# Designing a minibinder against a bacterial DUF695 protein

The target is a bacterial DUF695 domain-containing protein.

Target sequence: MFLEQAVIVYLRLNDGQFGTLREHEPVRALEERLEQAVGSASVGEFDGDLFGEGECVLYMYGPDAERLFAVIEPILKSSHVAAGGYAIKRFGEAADPSAKEIRVTW

Starting binder sequence: EEEEELVLDLTAFRLEEEEGFFLTVPFPDEDDDEPTYKPFIFHGSIRNLEELLERIAEENGLPVDVEELIEEFEEFLEQ

Computed backbone of the complex, before any changes:
Amino acid sequence: MFLEQAVIVYLRLNDGQFGTLREHEPVRALEERLEQAVGSASVGEFDGDLFGEGECVLYMYGPDAERLFAVIEPILKSSHVAAGGYAIKRFGEAADPSAKEIRVTW
Amino acid sequence: EEEEELVLDLTAFRLEEEEGFFLTVPFPDEDDDEPTYKPFIFHGSIRNLEELLERIAEENGLPVDVEELIEEFEEFLEQ
């Protein structure tokens, strides 16, 4: 099975381009929870992150972006560092111009 | 008046403990002759770099050859 679809989560950092040291610990804790949940439910994989421009971006891929988001949504709702963020559900690959993208919040 | 392509300046360093990369991206600055350089730190596969480049190109309305830039990054990793 190919991991063609994606849920890309965008978090707003409170201070600085890369956030503060106090923000990094909760982000890493969130990442660990997301990775474990996505893997345990067999809905995809957590691939990594990006920091810059006052944002933290989390990359997750799977065969079904709806199922992937359904698994991570309760984790995002319960995480203070994710408050005010949003995600893009992408139903295809990044290079596919026909891939549908849906913006969601929690 | 002339369109300028986004040129990615990949100054990448492997972070000792987390296997991440630091890179800088020059953005056009209409008020200045010099580009504005914006730093990023990323972890994960080359796939994340593709996502970043596509986003940057779209947000700035700039043409970008993602395949060429990914090849440059892969060559950097092989150094």

All structures and binding effects described here were computed, not measured.

## 1. R47A+R55I

Upon R47A+R55I, the complex was predicted to form about as readily as with the starting design. Binder Arg47, in the first helix, had hydrogen-bonded to the backbone of target Leu3 and rested against Tyr61, whereas alanine made no lasting contact. Binder Arg55 had lain against target Tyr10 and formed a salt bridge with Glu55, while isoleucine touched Ala94 instead. New hydrogen bonds from binder Ser45 and Asn48 to target Asp47 may have offset the losses.

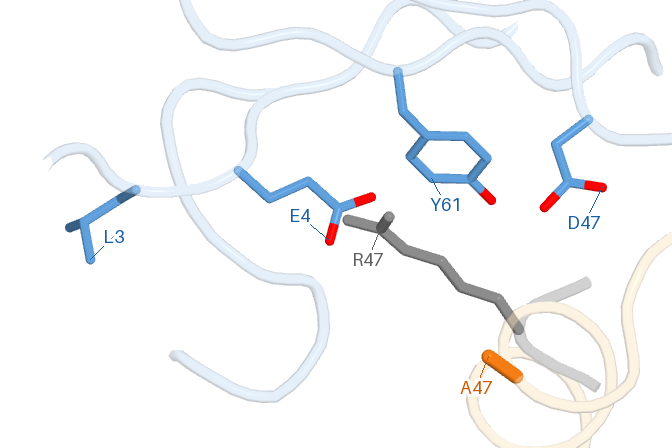
R47A near target Leu3, Glu4, Asp47 and Tyr61, with the old side chain gray, the new one orange and target residues blue. Only one of the repeated predictions is pictured each time, with dashes for its possible hydrogen bonds; some don't hold up in repeat predictions, and the text doesn't count them.

## 2. F42Y+N48H

F42Y+N48H was likely neutral for binding in the model. On the binder's third strand, Phe42 had leaned on target Leu50, but the more polar tyrosine only grazed Asp47 through Leu50. In the binder helix, His48 traded asparagine's contact with target Tyr59 for contacts with Asp47 and Tyr61, including a hydrogen bond to the aspartate. Gains and losses may have cancelled.

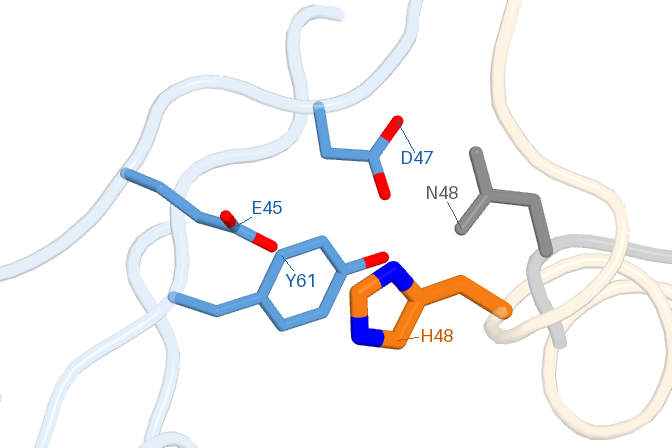
N48H near target Glu45, Asp47 and Tyr61, with the old binder superimposed on the new pose.

## 3. K38R+F40E

Swapped into the starting design, K38R+F40E severely impaired predicted binding. On the binder's third strand, Lys38 had formed a salt bridge with target Glu53, and Phe40 had covered Leu50, Gly52 and Glu53. The variant could not be placed reliably on the target, so its contacts were unknown. Replacing an aromatic ring with an acid beside target Glu53 seemed the likelier cause, since arginine keeps lysine's charge, but the edits were not separated.

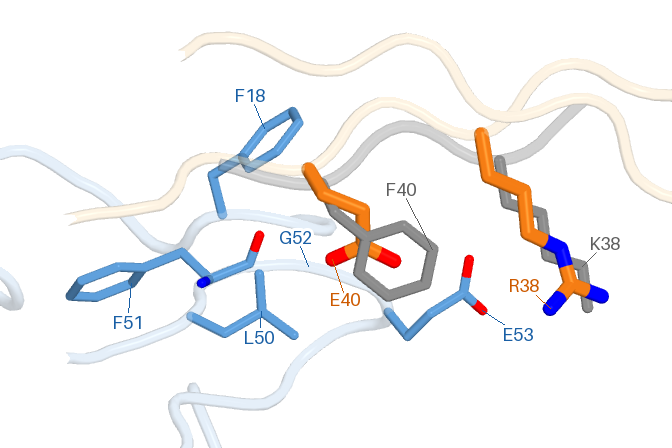
K38R+F40E with target Phe18, Leu50, Phe51, Gly52 and Glu53.

## 4. N48F+L52V

With N48F+L52V, the modelled complex formed about as readily as before. Binder Phe48 kept the contact with target Tyr59 and spread across Asp47 through Leu50. One helical turn along, binder Val52 retained leucine's contact with target Leu50 and added Tyr59. Touching more of the target did not in itself make a better design.

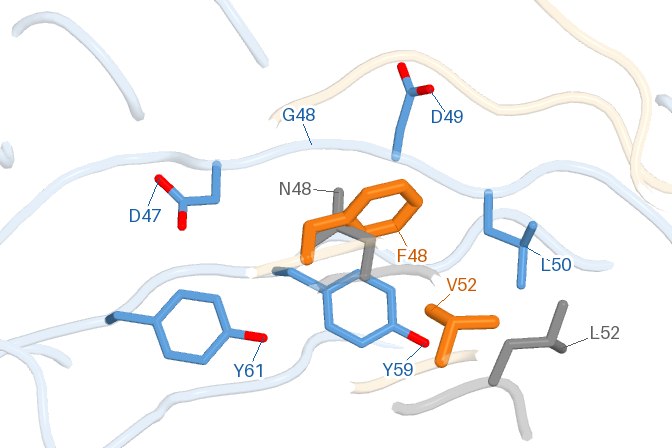
N48F+L52V with target Asp47 through Leu50, Tyr59 and Tyr61.

## 5. N48A

N48A was predicted to benefit binding and was carried forward. Binder Ala48 touched target Tyr59, just as asparagine had. Nearby, binder Ser45 gained a backbone hydrogen bond and side-chain contact with target Asp47, and binder Arg47 settled against Leu3. Alanine favors helices and has no polar side chain to bury, which may have helped the helix sit on the target's sheet. Similar neighboring gains had appeared in variant 4, however, so they were not the whole explanation.

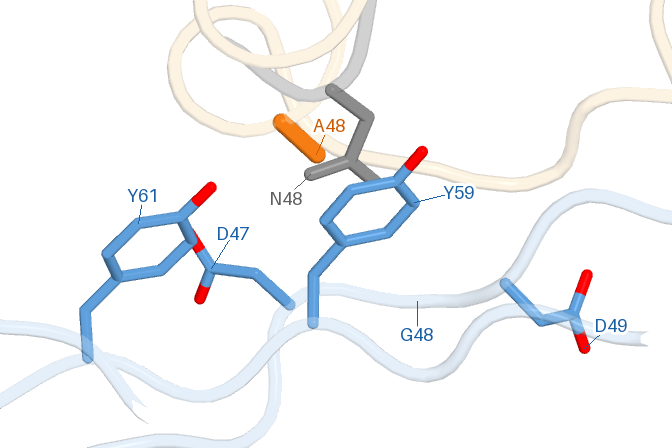
N48A beside target Asp47, Gly48, Asp49, Tyr59 and Tyr61.

## 6. H43R+E51D

Added to the best design so far, H43R+E51D did not appreciably alter computed binding. On the binder's third strand, Arg43 lost histidine's side-chain hydrogen bond to target Asp49 but kept the backbone one. In the helix, binder Asp51 reproduced glutamate's contacts with target Ile8, Tyr59 and Tyr61, including the hydrogen bond to Tyr61, and its salt bridge with Arg90. A new salt bridge between binder Glu18 and target Arg28 brought no evident advantage.

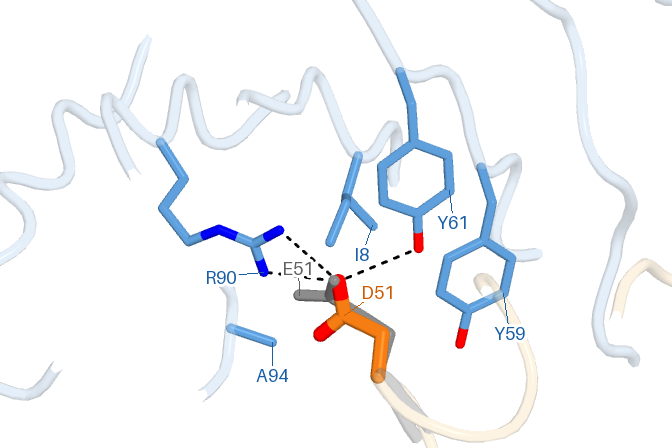
E51D among target Ile8, Tyr59, Tyr61, Arg90 and Ala94.

## 7. H43R+E54S

Upon H43R+E54S, the complex was expected to form about as readily. Binder Arg43 again kept the backbone bond to target Asp49 and this time added a salt bridge, but it also approached the positive Arg28. Attraction and repulsion may have balanced. Binder Glu54, in the helix, had only brushed target Ala94 and Ala95, so little was lost when serine fell out of reach.

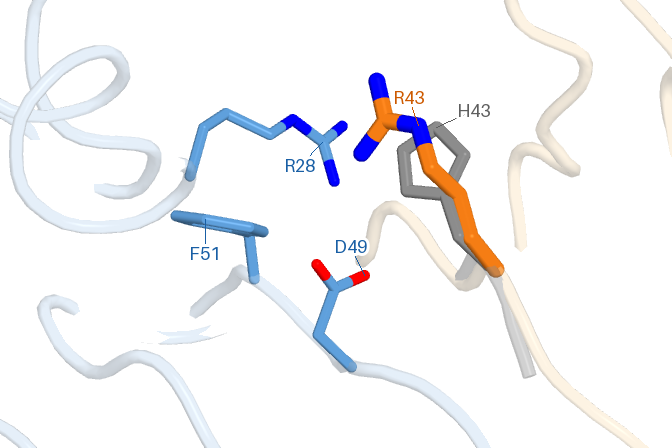
H43R near target Arg28, Asp49 and Phe51.

## 8. E51D

E51D alone was likely neutral for predicted binding. The shorter binder side chain still fitted against target Ile8, Tyr59 and Tyr61, with both the hydrogen bond to Tyr61 and the salt bridge to Arg90 intact. Binder Glu50 also came to touch target Ala94. Either acid appeared to suit this site.

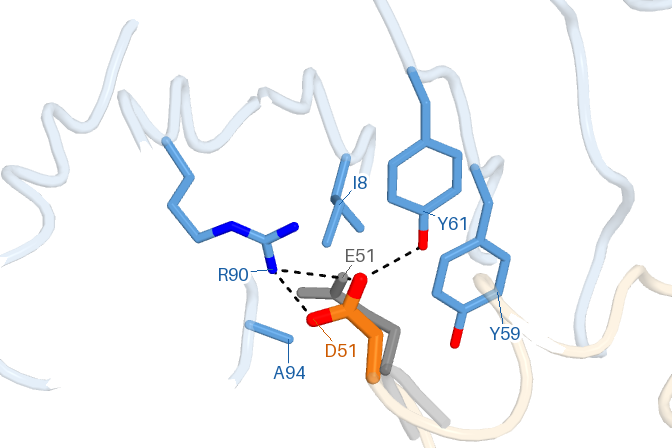
E51D with target Ile8, Tyr59, Tyr61, Arg90 and Ala94.

## 9. E51Q

Introduced into the best design so far, E51Q impaired modelled binding. Binder Gln51 still hydrogen-bonded to target Tyr61, but it lost the salt bridge with Arg90 and the contacts with Ile8 and Tyr59, touching Ala94 instead. Glutamine is nearly the size of glutamate but uncharged. Together with variant 8, this suggested that charge mattered more here than length.

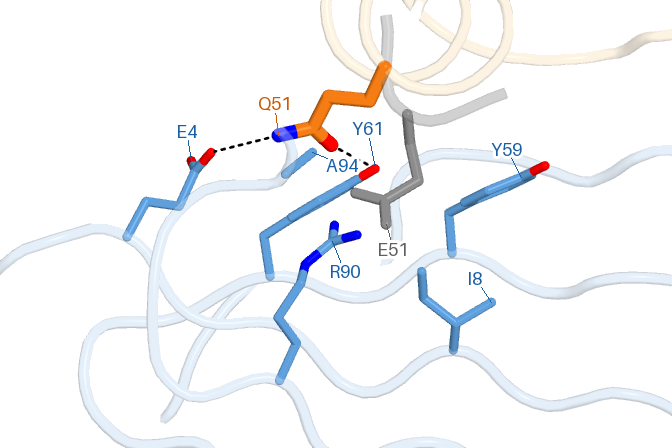
E51Q with target Glu4, Ile8, Tyr59, Tyr61, Arg90 and Ala94.

## 10. E16D+E51D

Upon E16D+E51D, the complex was predicted to form more readily, and both edits joined N48A in the best design so far. Binder position 16, on the first strand, had no persistent target contact with either acid. Binder Asp51 kept glutamate's interactions, and Glu50 touched target Ala94, just as in variant 8. Since E51D alone had been neutral, the gain seemed to require E16D, by itself or in combination. The contacts did not explain why.

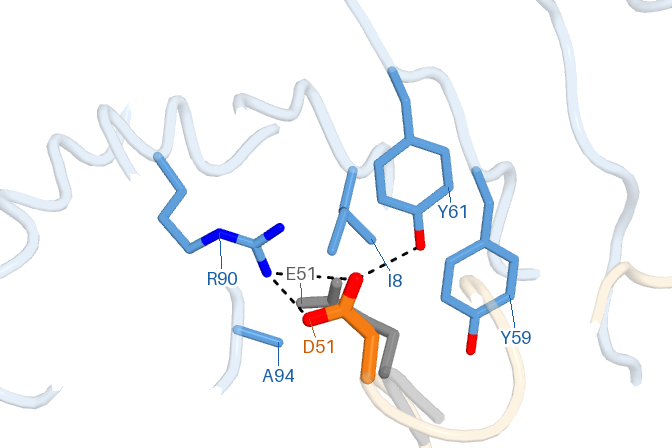
E51D beside target Ile8, Tyr59, Tyr61, Arg90 and Ala94.

## 11. L52A

L52A was computed to be detrimental to binding. Binder Leu52 had reached from the helix to target Leu50, whereas alanine only skimmed Leu50 and Tyr59. A methyl group was probably too small to cover this hydrophobic patch, which valine had still reached in variant 4.

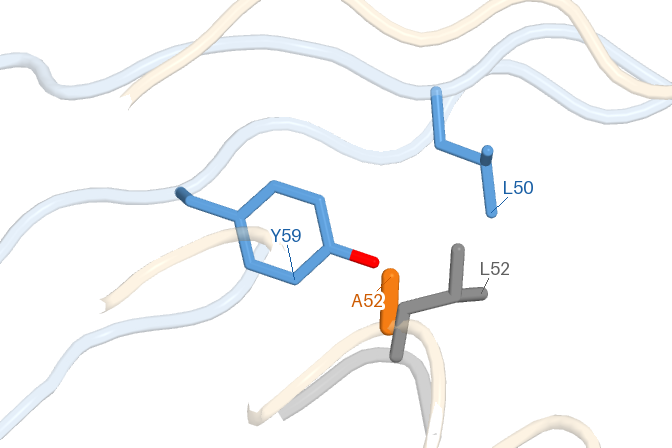
L52A facing target Leu50 and Tyr59.

## 12. L15Q+K38L

Swapped into the best design so far, L15Q+K38L weakened predicted binding. On the binder's first strand, Gln15 touched target Leu21, where leucine had made no regular contact. Binder Leu38 stayed against target Glu53 but could not form lysine's salt bridge. Losing that charge pair was a plausible cause, although L15Q could also have contributed.

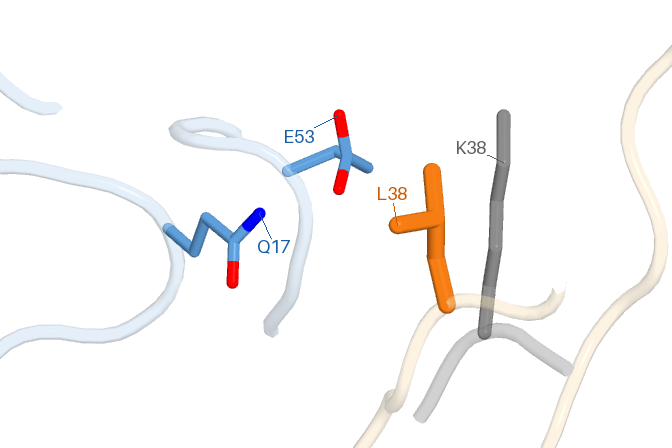
K38L near target Gln17 and Glu53.

## 13. R47N+A48L

With R47N+A48L, the modelled complex formed far less readily. Binder Arg47 had by now been forming salt bridges with target Glu45 and Asp47 while resting on Leu3 and Tyr61, and asparagine kept none of this. Binder Leu48 added target Asp47 and Gly48 to alanine's Tyr59 contact, while binder Asp51 lost touch with Ile8.

The missing salt bridges and a shifted helix might both have mattered, but neither edit could be blamed alone. Removing Arg47 (variant 1) and enlarging position 48 (variant 4) had each been tolerated with other partners in the starting design.

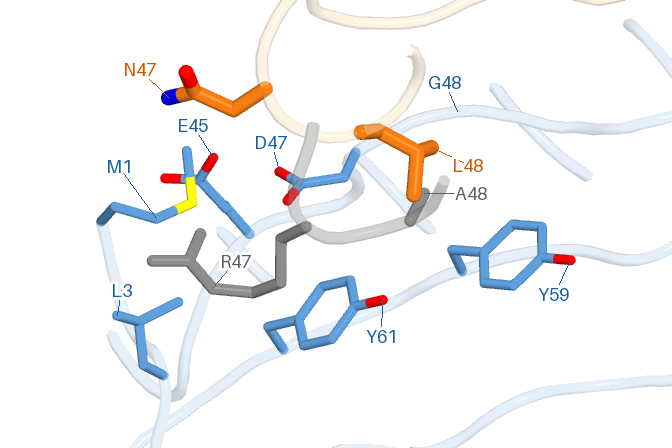
R47N+A48L with target Met1, Leu3, Glu45, Asp47, Gly48, Tyr59 and Tyr61.

## 14. S45G

S45G was predicted to be strongly detrimental to binding. Binder Ser45, in the loop between the third strand and the helix, had held target Asp47 through both backbone and side chain. Glycine kept the backbone hydrogen bond but had no hydroxyl to offer the carboxylate, and farther away binder Arg55 left target Tyr10. The lost side-chain bond, perhaps together with a more flexible loop, probably accounted for the cost.

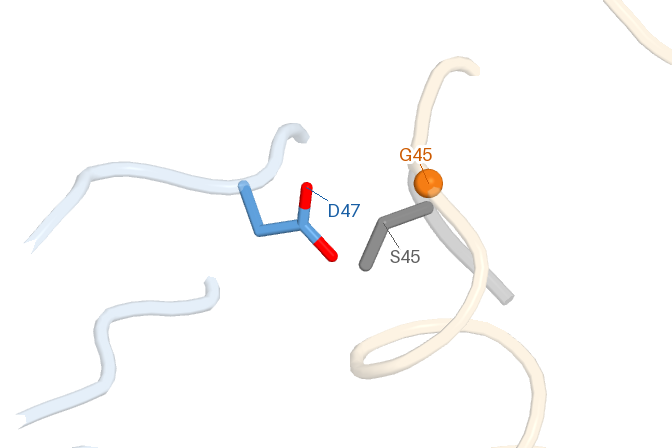
S45G beside target Asp47.

## 15. F40Y+D51Q

Added to the best design so far, F40Y+D51Q greatly impaired computed binding. Binder Tyr40 kept phenylalanine's contacts with target Leu50, Gly52 and Glu53. Binder Gln51 remained against target Ile8 and Tyr59, but it lost Tyr61 and made only a hydrogen bond to Arg90 in place of the salt bridge. This agreed with variant 9 on the value of an acid here, though the tyrosine might have added to the loss.

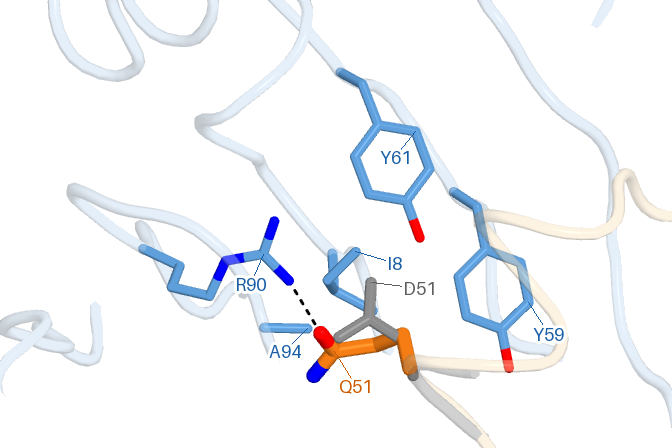
D51Q among target Ile8, Tyr59, Tyr61, Arg90 and Ala94.

## 16. H43Y+L52M

Upon H43Y+L52M, the complex was expected to form less readily. Binder Tyr43 preserved the backbone hydrogen bond with target Asp49, and binder Met52 lay against target Leu50 as leucine had. The contacts were nearly unchanged and offered no explanation for the decline.

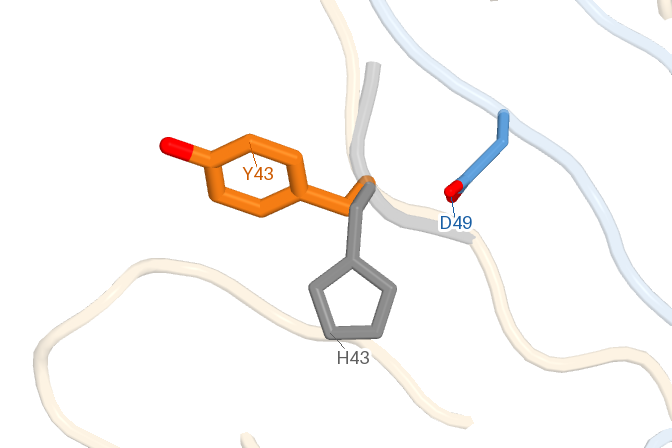
H43Y beside target Asp49.

## 17. F40M+R55G

F40M+R55G was likely very harmful to binding in the model. Binder Met40 still covered target Leu50 and Gly52 but no longer Glu53, which binder Phe27 now touched. Binder Gly55 lost both the contact with target Tyr10 and the salt bridge with Glu55. Glycine also tends to destabilize helices, which might explain the contrast with isoleucine in variant 1, but the loss of the aromatic ring at position 40 could equally have been responsible.

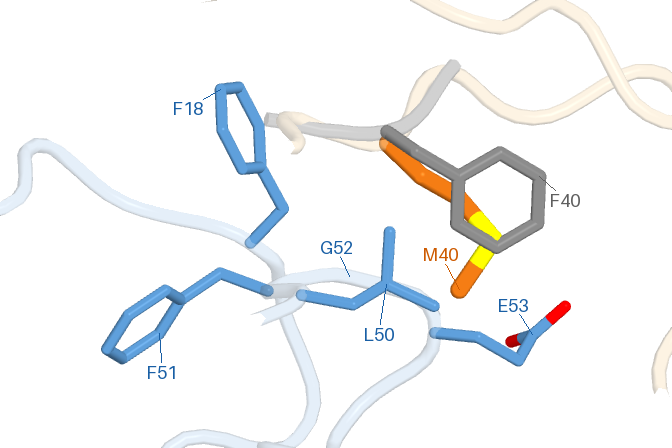
F40M with target Phe18, Leu50, Phe51, Gly52 and Glu53.

## The best design and what the target favors

The best design overall was variant 10, carrying E16D+N48A+E51D. Its interface was modelled with confidence, and it was predicted to bind far better than the starting design.

Final binder sequence: EEEEELVLDLTAFRLDEEEGFFLTVPFPDEDDDEPTYKPFIFHGSIRALEDLLERIAEENGLPVDVEELIEEFEEFLEQ

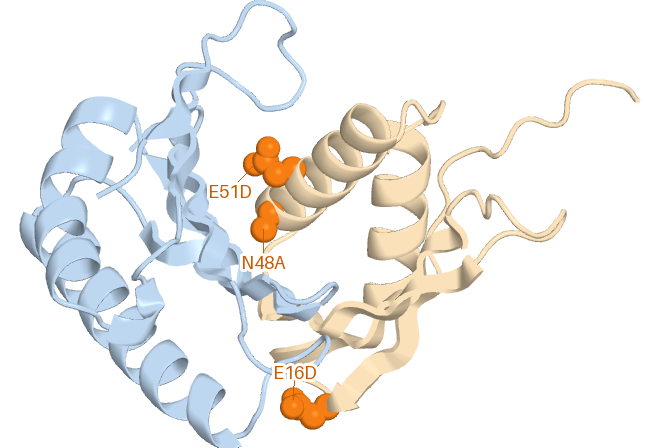
The final complex, with the target pale blue, the binder pale orange and the side chains that differ from the start as orange spheres.

The predictions favored a binder that paired a strand with the edge of the target's sheet and laid a helix across its face. Backbone hydrogen bonds joined binder Ile41, His43 and Ser45 to target Phe51, Asp49 and Asp47. Binder Pro39 and Ile41 covered target Phe18, while Phe40, Phe42 and Leu52 gathered around target Leu50.

Single edits gave the clearest preferences on the binder: serine at 45 for target Asp47, alanine at 48 against Tyr59, either acid at 51 for Arg90 and Tyr61, and a hydrophobic side chain larger than alanine at 52. Glycine at 45, glutamine at 51 and alanine at 52 were all disfavored.

Paired edits argued, less firmly, for keeping binder Phe40 and the positive charges of Lys38, Arg47 and Arg55, which met target Glu53, Glu45 and Asp47, and Glu55 respectively. They also cautioned against an acid at binder position 40 or glycine at 55. Binder Asp16 was favored alongside Asp51, although it made no lasting contact with the target.